How can a small protein grip a surface where charged groups sit among aromatic rings? Covering a ring shields it from water, but covering a charge costs hydration that new interactions must repay. This is the problem a 74-residue minibinder faces on the bacterial [ribosomal protein bS18]-alanine N-acetyltransferase.

Target sequence: MIIRKAALNDLELIYEMEKRIFNDSWTKEAIEDELKRKRHSLNLIAEVNGIIIGYFFAHLVEGEAHILNIAIDIPFQHQGRGNQFLDQILENYLQYADVYLEVKRSNFPAINLYLNFGFEEIDIRNEYYSDGEDAVIMVKKVKTHGLVSSKR

Starting binder: MARRRYVQFFSFDTEEDLLEAARALLQYLGQEGEVDPDDSVIEAGNVLLYWYYDPRADKWSLFLRVTEDDDDDD

Predicted starting complex, target first:
Amino acid sequence: MIIRKAALNDLELIYEMEKRIFNDSWTKEAIEDELKRKRHSLNLIAEVNGIIIGYFFAHLVEGEAHILNIAIDIPFQHQGRGNQFLDQILENYLQYADVYLEVKRSNFPAINLYLNFGFEEIDIRNEYYSDGEDAVIMVKKVKTHGLVSSKR
Amino acid sequence: MARRRYVQFFSFDTEEDLLEAARALLQYLGQEGEVDPDDSVIEAGNVLLYWYYDPRADKWSLFLRVTEDDDDDD
């Protein structure tokens, strides 16, 4: 798997994937806005053999990372590609940040995946989603040696 | 000795409500600064405010971090 920065030229392909993957998909304008964002953005594409198979949107702010969207396209799901993508992101881009995300409380497969990567549940946002579902907030804390924080 | 940090998330139905809460939090925490709607990050003393729109939830989210470590390791 090769991971590269997403670019504005990826907009149409990301949007087509987003619509296939999610019932409550981002709008094309929301994707474009994130691709155009000049500060604090970490937007990534997963490629396998020159084929774009997934995308990732996050903000990285003062040692805090907030995952906004992560997906693997339907033809490439259930093959360990999501695990590989998340593992490489955490290892290569987010090793020095606390990483936050929201996930639907009923999405047990995603919650279990994040638990296996060392995320922990820290809060619940009641009726956060449009369908009235709660969100679970999860964090993966940056590893430190002993009790000393690293310099940013 | 590890840094102590407190993290809290808030959600709002509108951007205006979020910005009002961000201003109130800065005032309550005794920090100086203007909340600029075009800038989603404020770092003031030991306080970090950050906010974003979540298109999937149609919510505005506000992240608050306060560091209360009294040594110079930041």

All structures here are predicted, and each binding outcome is computed from them rather than measured. Every variant mutates the reference, the best binder so far, which begins as the starting design.

## Variant 1

Changing R to E at position 3 and D to K at position 38 leaves predicted binding about the same. Neither loop position holds a steady target contact before or after, which may explain the tolerance of reversed charges. The reference stays.

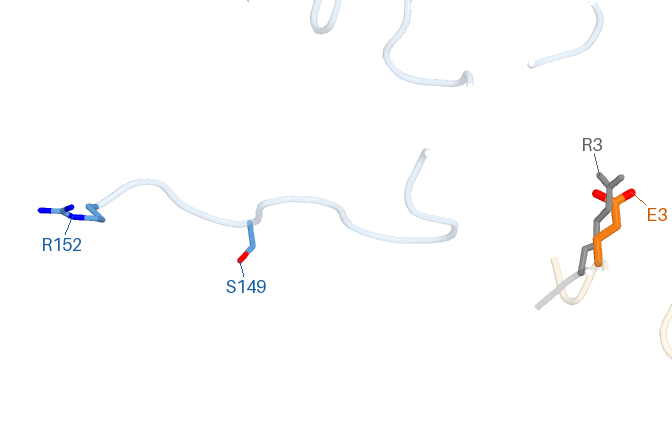
R to E at position 3 with target S149 and R152; old side chains are gray, new ones orange and target residues blue. Throughout, dashed lines are the polar contacts of just the one model drawn; the description keeps to bonds found in a majority of the models.

## Variant 2

With V to Y at position 41 and Y to R at position 52, the binder is predicted to bind more tightly. On strand 2, Y41 keeps valine's contacts with target H40 and V61 and adds a hydrogen bond to E62. On strand 3, R52 turns a hydrogen bond with target E102 into a salt bridge. Either could explain the gain, and both enter the reference.

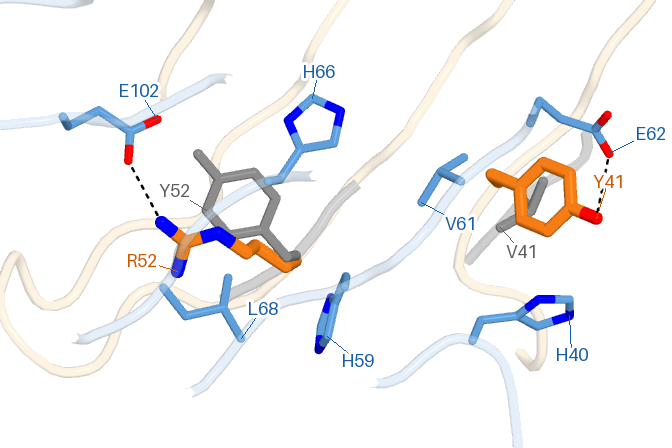
V to Y at position 41 and Y to R at position 52, with target H40, E62 and E102.

## Variant 3

E to Y at position 43 with F to L at position 63 is computed to be roughly neutral. Y43 removes a like charge beside target E62, while L63 gives up most of the packing against target E64, H66 and Y100. The effects may cancel, and neither mutation is kept.

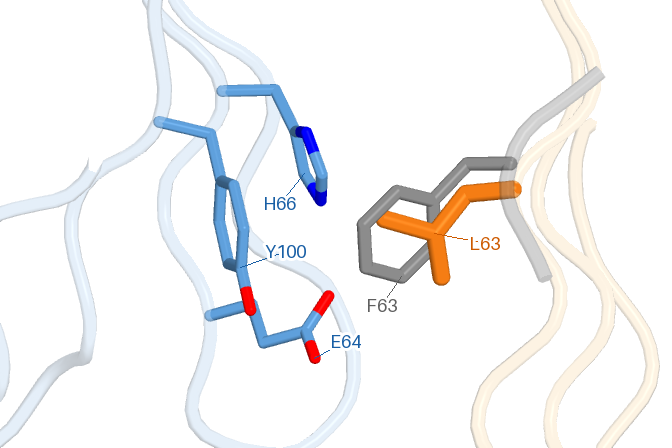
F to L at position 63, with target E64, H66 and Y100.

## Variant 4

F to Y at position 10 and A to S at position 57 make little predicted difference and are set aside. Either ring only grazes target R125, and serine, small like alanine, still rests against target Y128 and Y129.

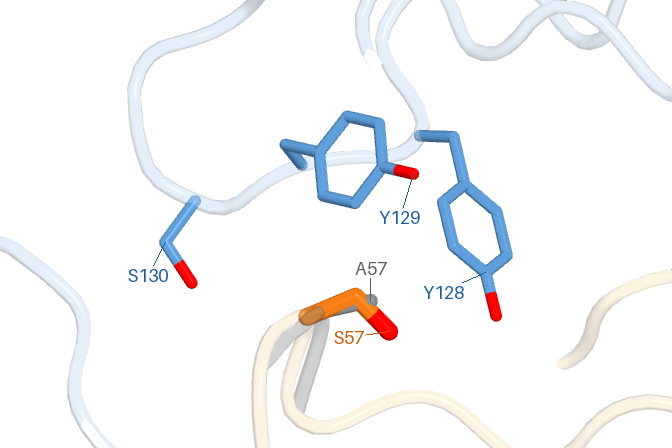
A to S at position 57, with target Y128, Y129 and S130.

## Variant 5

D to G at position 54 plus R to I at position 65 is computed to be strongly unfavorable. Glycine loses the hydrogen bond and packing with target Y128, and may loosen strand 3. Isoleucine still touches target E64 but cannot replace the salt bridge.

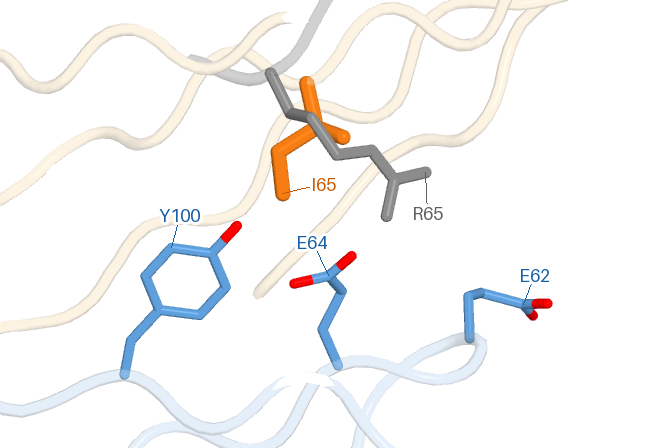
R to I at position 65, with target E62, E64 and Y100.

## Variant 6

Given R to E at position 56 and K to H at position 59, the binder is predicted to bind far more weakly. In the reference, R56 pairs with target E18 and D24, and K59 lies against target Y128. Glutamate might repel those acids, but the variant cannot be placed reliably, so its contacts are unknown.

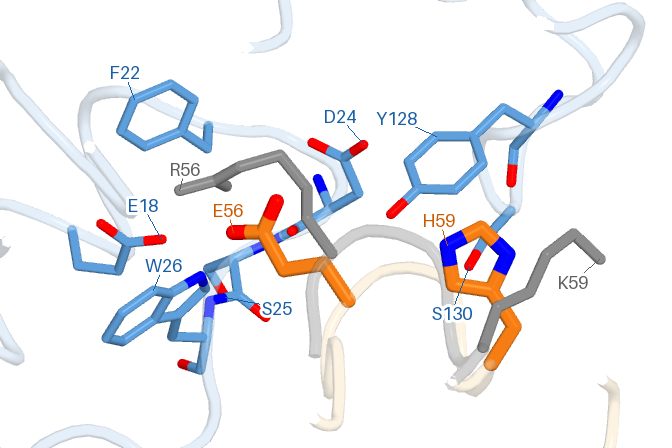
R to E at position 56 and K to H at position 59, overlaid on the reference pose with target E18, D24 and Y128.

## Variant 7

S to Y at position 40 with R to G at position 56 is computed to be unfavorable. Y40 retains a hydrogen bond to target R37 and adds packing. The likelier cost is G56, which forfeits both salt bridges and most contact with target F22, W26 and Y129.

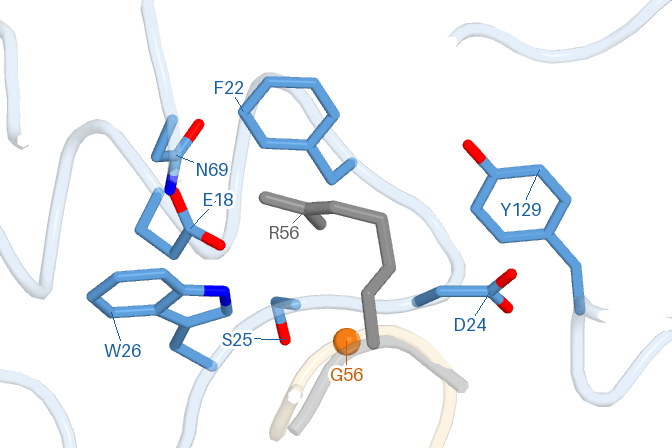
R to G at position 56, with target E18, F22, D24 and W26.

## Variant 8

A to R at position 57 and F to D at position 63 weaken predicted binding. R57 gains a hydrogen bond to target Y128 but loses the backbone bond to S130. D63 trades aromatic packing for a hydrogen bond to target H66, and its charge may sit poorly near target E64.

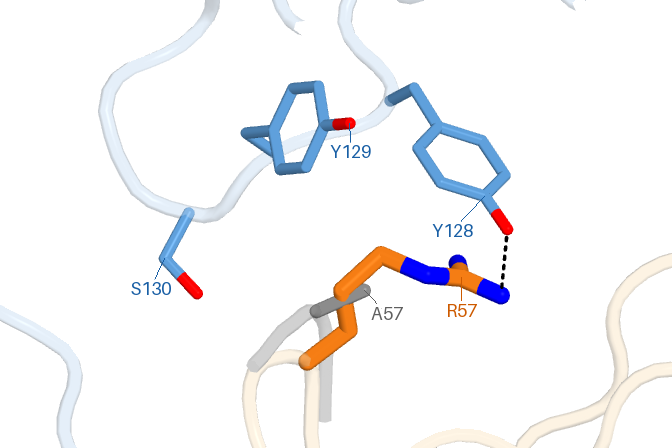
A to R at position 57, with target Y128, Y129 and S130.

## Variant 9

S to E at position 11 with F to K at position 63 is computed to be favorable. On strand 1, E11 adds a salt bridge to target R125. On strand 4, K63 pairs with target E64 and hydrogen-bonds to Y100, while still lying against the H66 and Y100 rings. Both plausibly help by matching a local charge, and this variant becomes the reference.

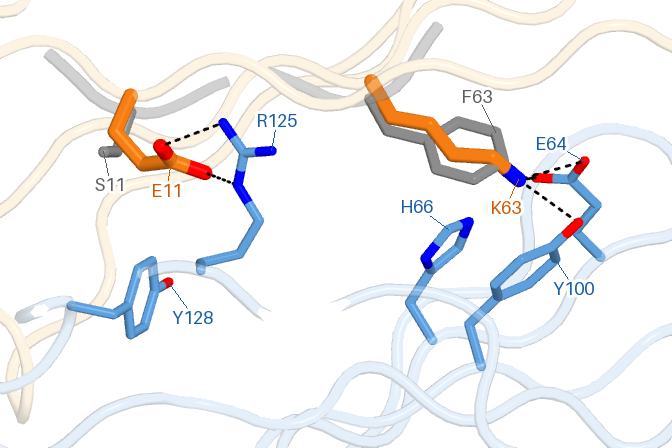
S to E at position 11 and F to K at position 63, with target E64, Y100 and R125.

## Variant 10

After L to S at position 48 and R to S at position 56, predicted binding is much weaker. S48 loses leucine's packing against target V61 and E62. S56 hydrogen-bonds to target W26 but no longer engages E18 or D24.

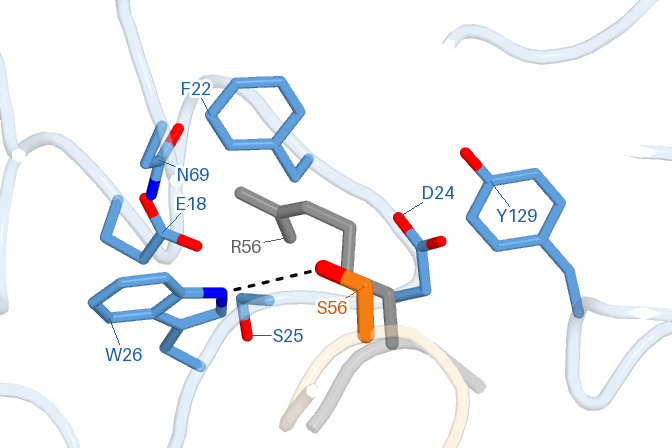
R to S at position 56, with target E18, D24 and W26.

## Variant 11

A variant with R to S at position 56 and K to R at position 63 is predicted to bind far more weakly. R63 reproduces lysine's contacts, which points to the lost salt bridges and aromatic packing at binder position 56 as the probable cause.

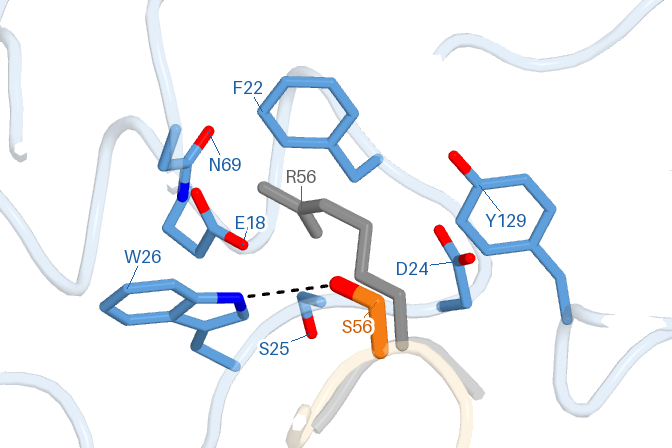
R to S at position 56, with target E18, F22 and D24.

## Variant 12

Together, E to I at position 11 and R to V at position 52 are computed to be very unfavorable. Both new side chains touch the target, but the salt bridges to its R125 and E102 vanish. Nonpolar contact seems a poor substitute for charge pairing here.

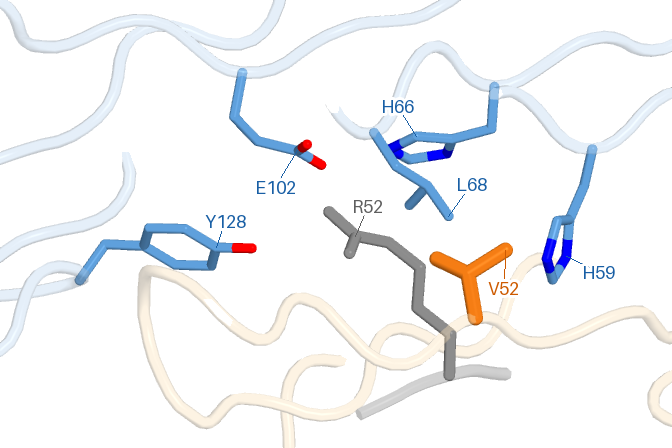
R to V at position 52, with target H59, H66, L68 and E102.

## Variant 13

A to W at position 57 and K to M at position 59 sharply weaken predicted binding. Bulky W57 touches target Y129 but loses alanine's contacts with Y128 and S130. M59 lacks the amine that, in the reference, hydrogen-bonds to the target backbone at E127 and Y128. Binder D54 also lets go of target Y128, suggesting a local shift.

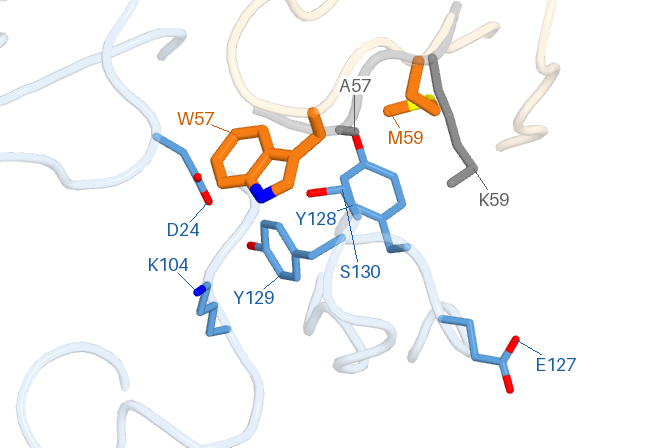
A to W at position 57 and K to M at position 59, with target E127, Y128, Y129 and S130.

## Variant 14

With L to M at position 48 and R to K at position 56, the binder is predicted to bind more weakly. M48 loses contact with target V61. K56, though positive, makes neither salt bridge to target E18 and D24, so arginine's broad guanidinium group may matter beyond its charge.

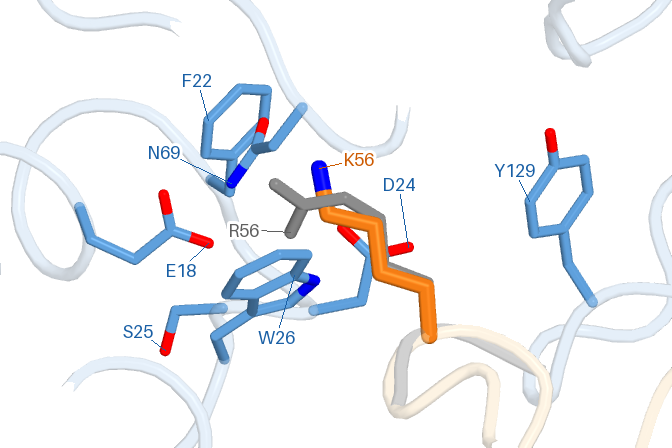
R to K at position 56, with target E18, D24 and W26.

## Variant 15

R to H at position 56 plus K to H at position 63 is computed to be highly unfavorable. Both histidines pack against target rings, but hydrogen bonds replace the salt bridges to target E18 and E64, and the bridge to D24 disappears. Shorter and mostly neutral, histidine probably complements these acids poorly.

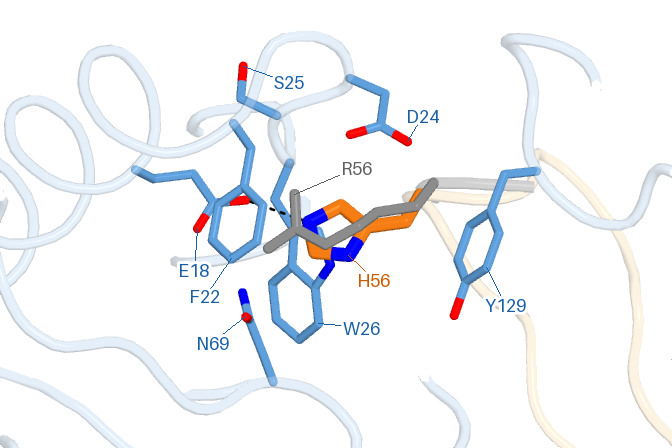
R to H at position 56, with target E18, D24 and W26.

## Variant 16

L to H at position 48 and K to W at position 59 yield weaker predicted binding. H48 leaves target V61 and E62, and binder Y41 loses some contacts too. W59 leans on target Y128 without making lysine's hydrogen bonds to the target backbone.

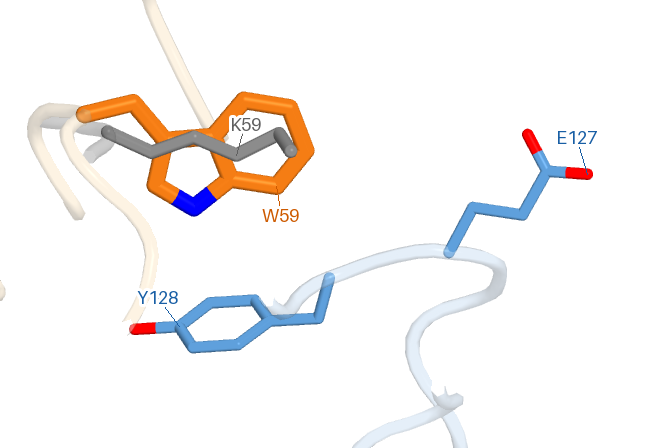
K to W at position 59, with target E127 and Y128.

## Variant 17

Carrying F to S at position 9 and R to I at position 56, the binder is predicted to bind much more weakly. S9 keeps a backbone hydrogen bond but loses the ring's packing against target Y100, R125 and I137. I56 touches target W26 and Y129 yet cannot pair with the nearby acids.

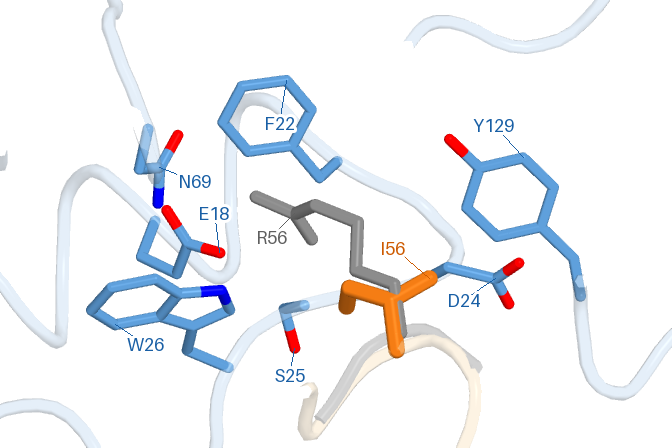
R to I at position 56, with target D24, W26 and Y129.

## Variant 18

E to F at position 11 with L to A at position 48 is computed to be unfavorable. F11 reaches target I137 but sacrifices the salt bridge to R125, and A48 appears too short to meet target V61 and E62.

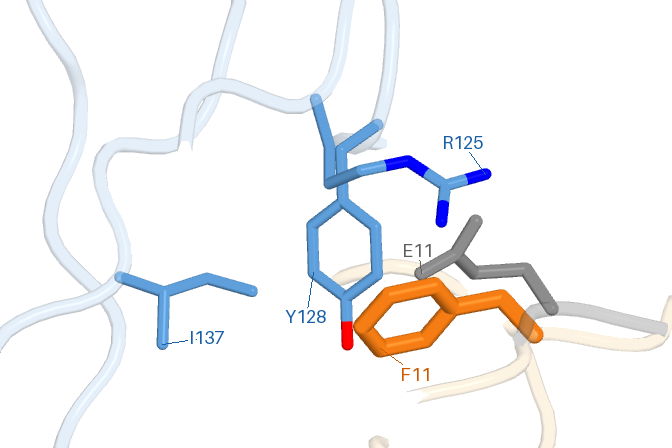
E to F at position 11, with target R125, Y128 and I137.

## What the target wants

The best design overall is variant 9, which carries Y41, R52, E11 and K63. It is predicted to bind more tightly than the start, with a confidently modelled interface.

Final binder: MARRRYVQFFEFDTEEDLLEAARALLQYLGQEGEVDPDDSYIEAGNVLLYWRYDPRADKWSLKLRVTEDDDDDD

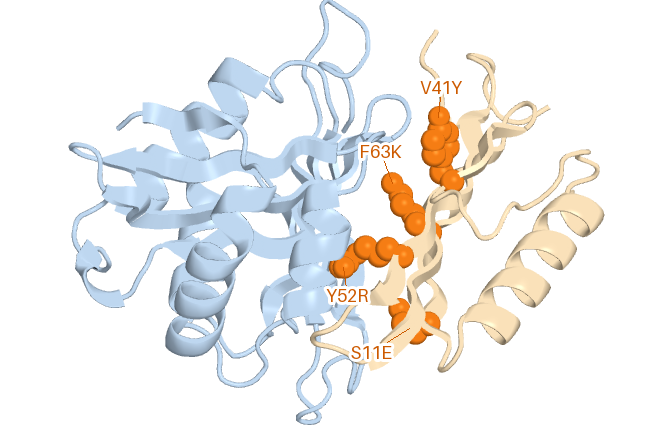
The final complex, with the target pale blue, the binder pale orange and side chains that differ from the start as orange spheres.

The predictions favor side chains that match a local charge while packing against its neighbors. Binder R56 is the clearest case, reaching target E18 and D24 among aromatic rings: every variant replacing it fares worse, even with lysine. Along the binder's sheet, they favor arginine at 52 for target E102, lysine at 63 and arginine at 65 for target E64, and glutamate at 11 for target R125.

Around these pairs, the preferred binder has F9, Y41 and L48 for packing, D54 and K59 for hydrogen bonds, and a small residue at 57. The predictions discourage trading salt bridges for nonpolar contact, shrinking the packing residues, or putting bulky rings at 57 and 59. Because mutations come in pairs, each position's individual contribution remains an inference.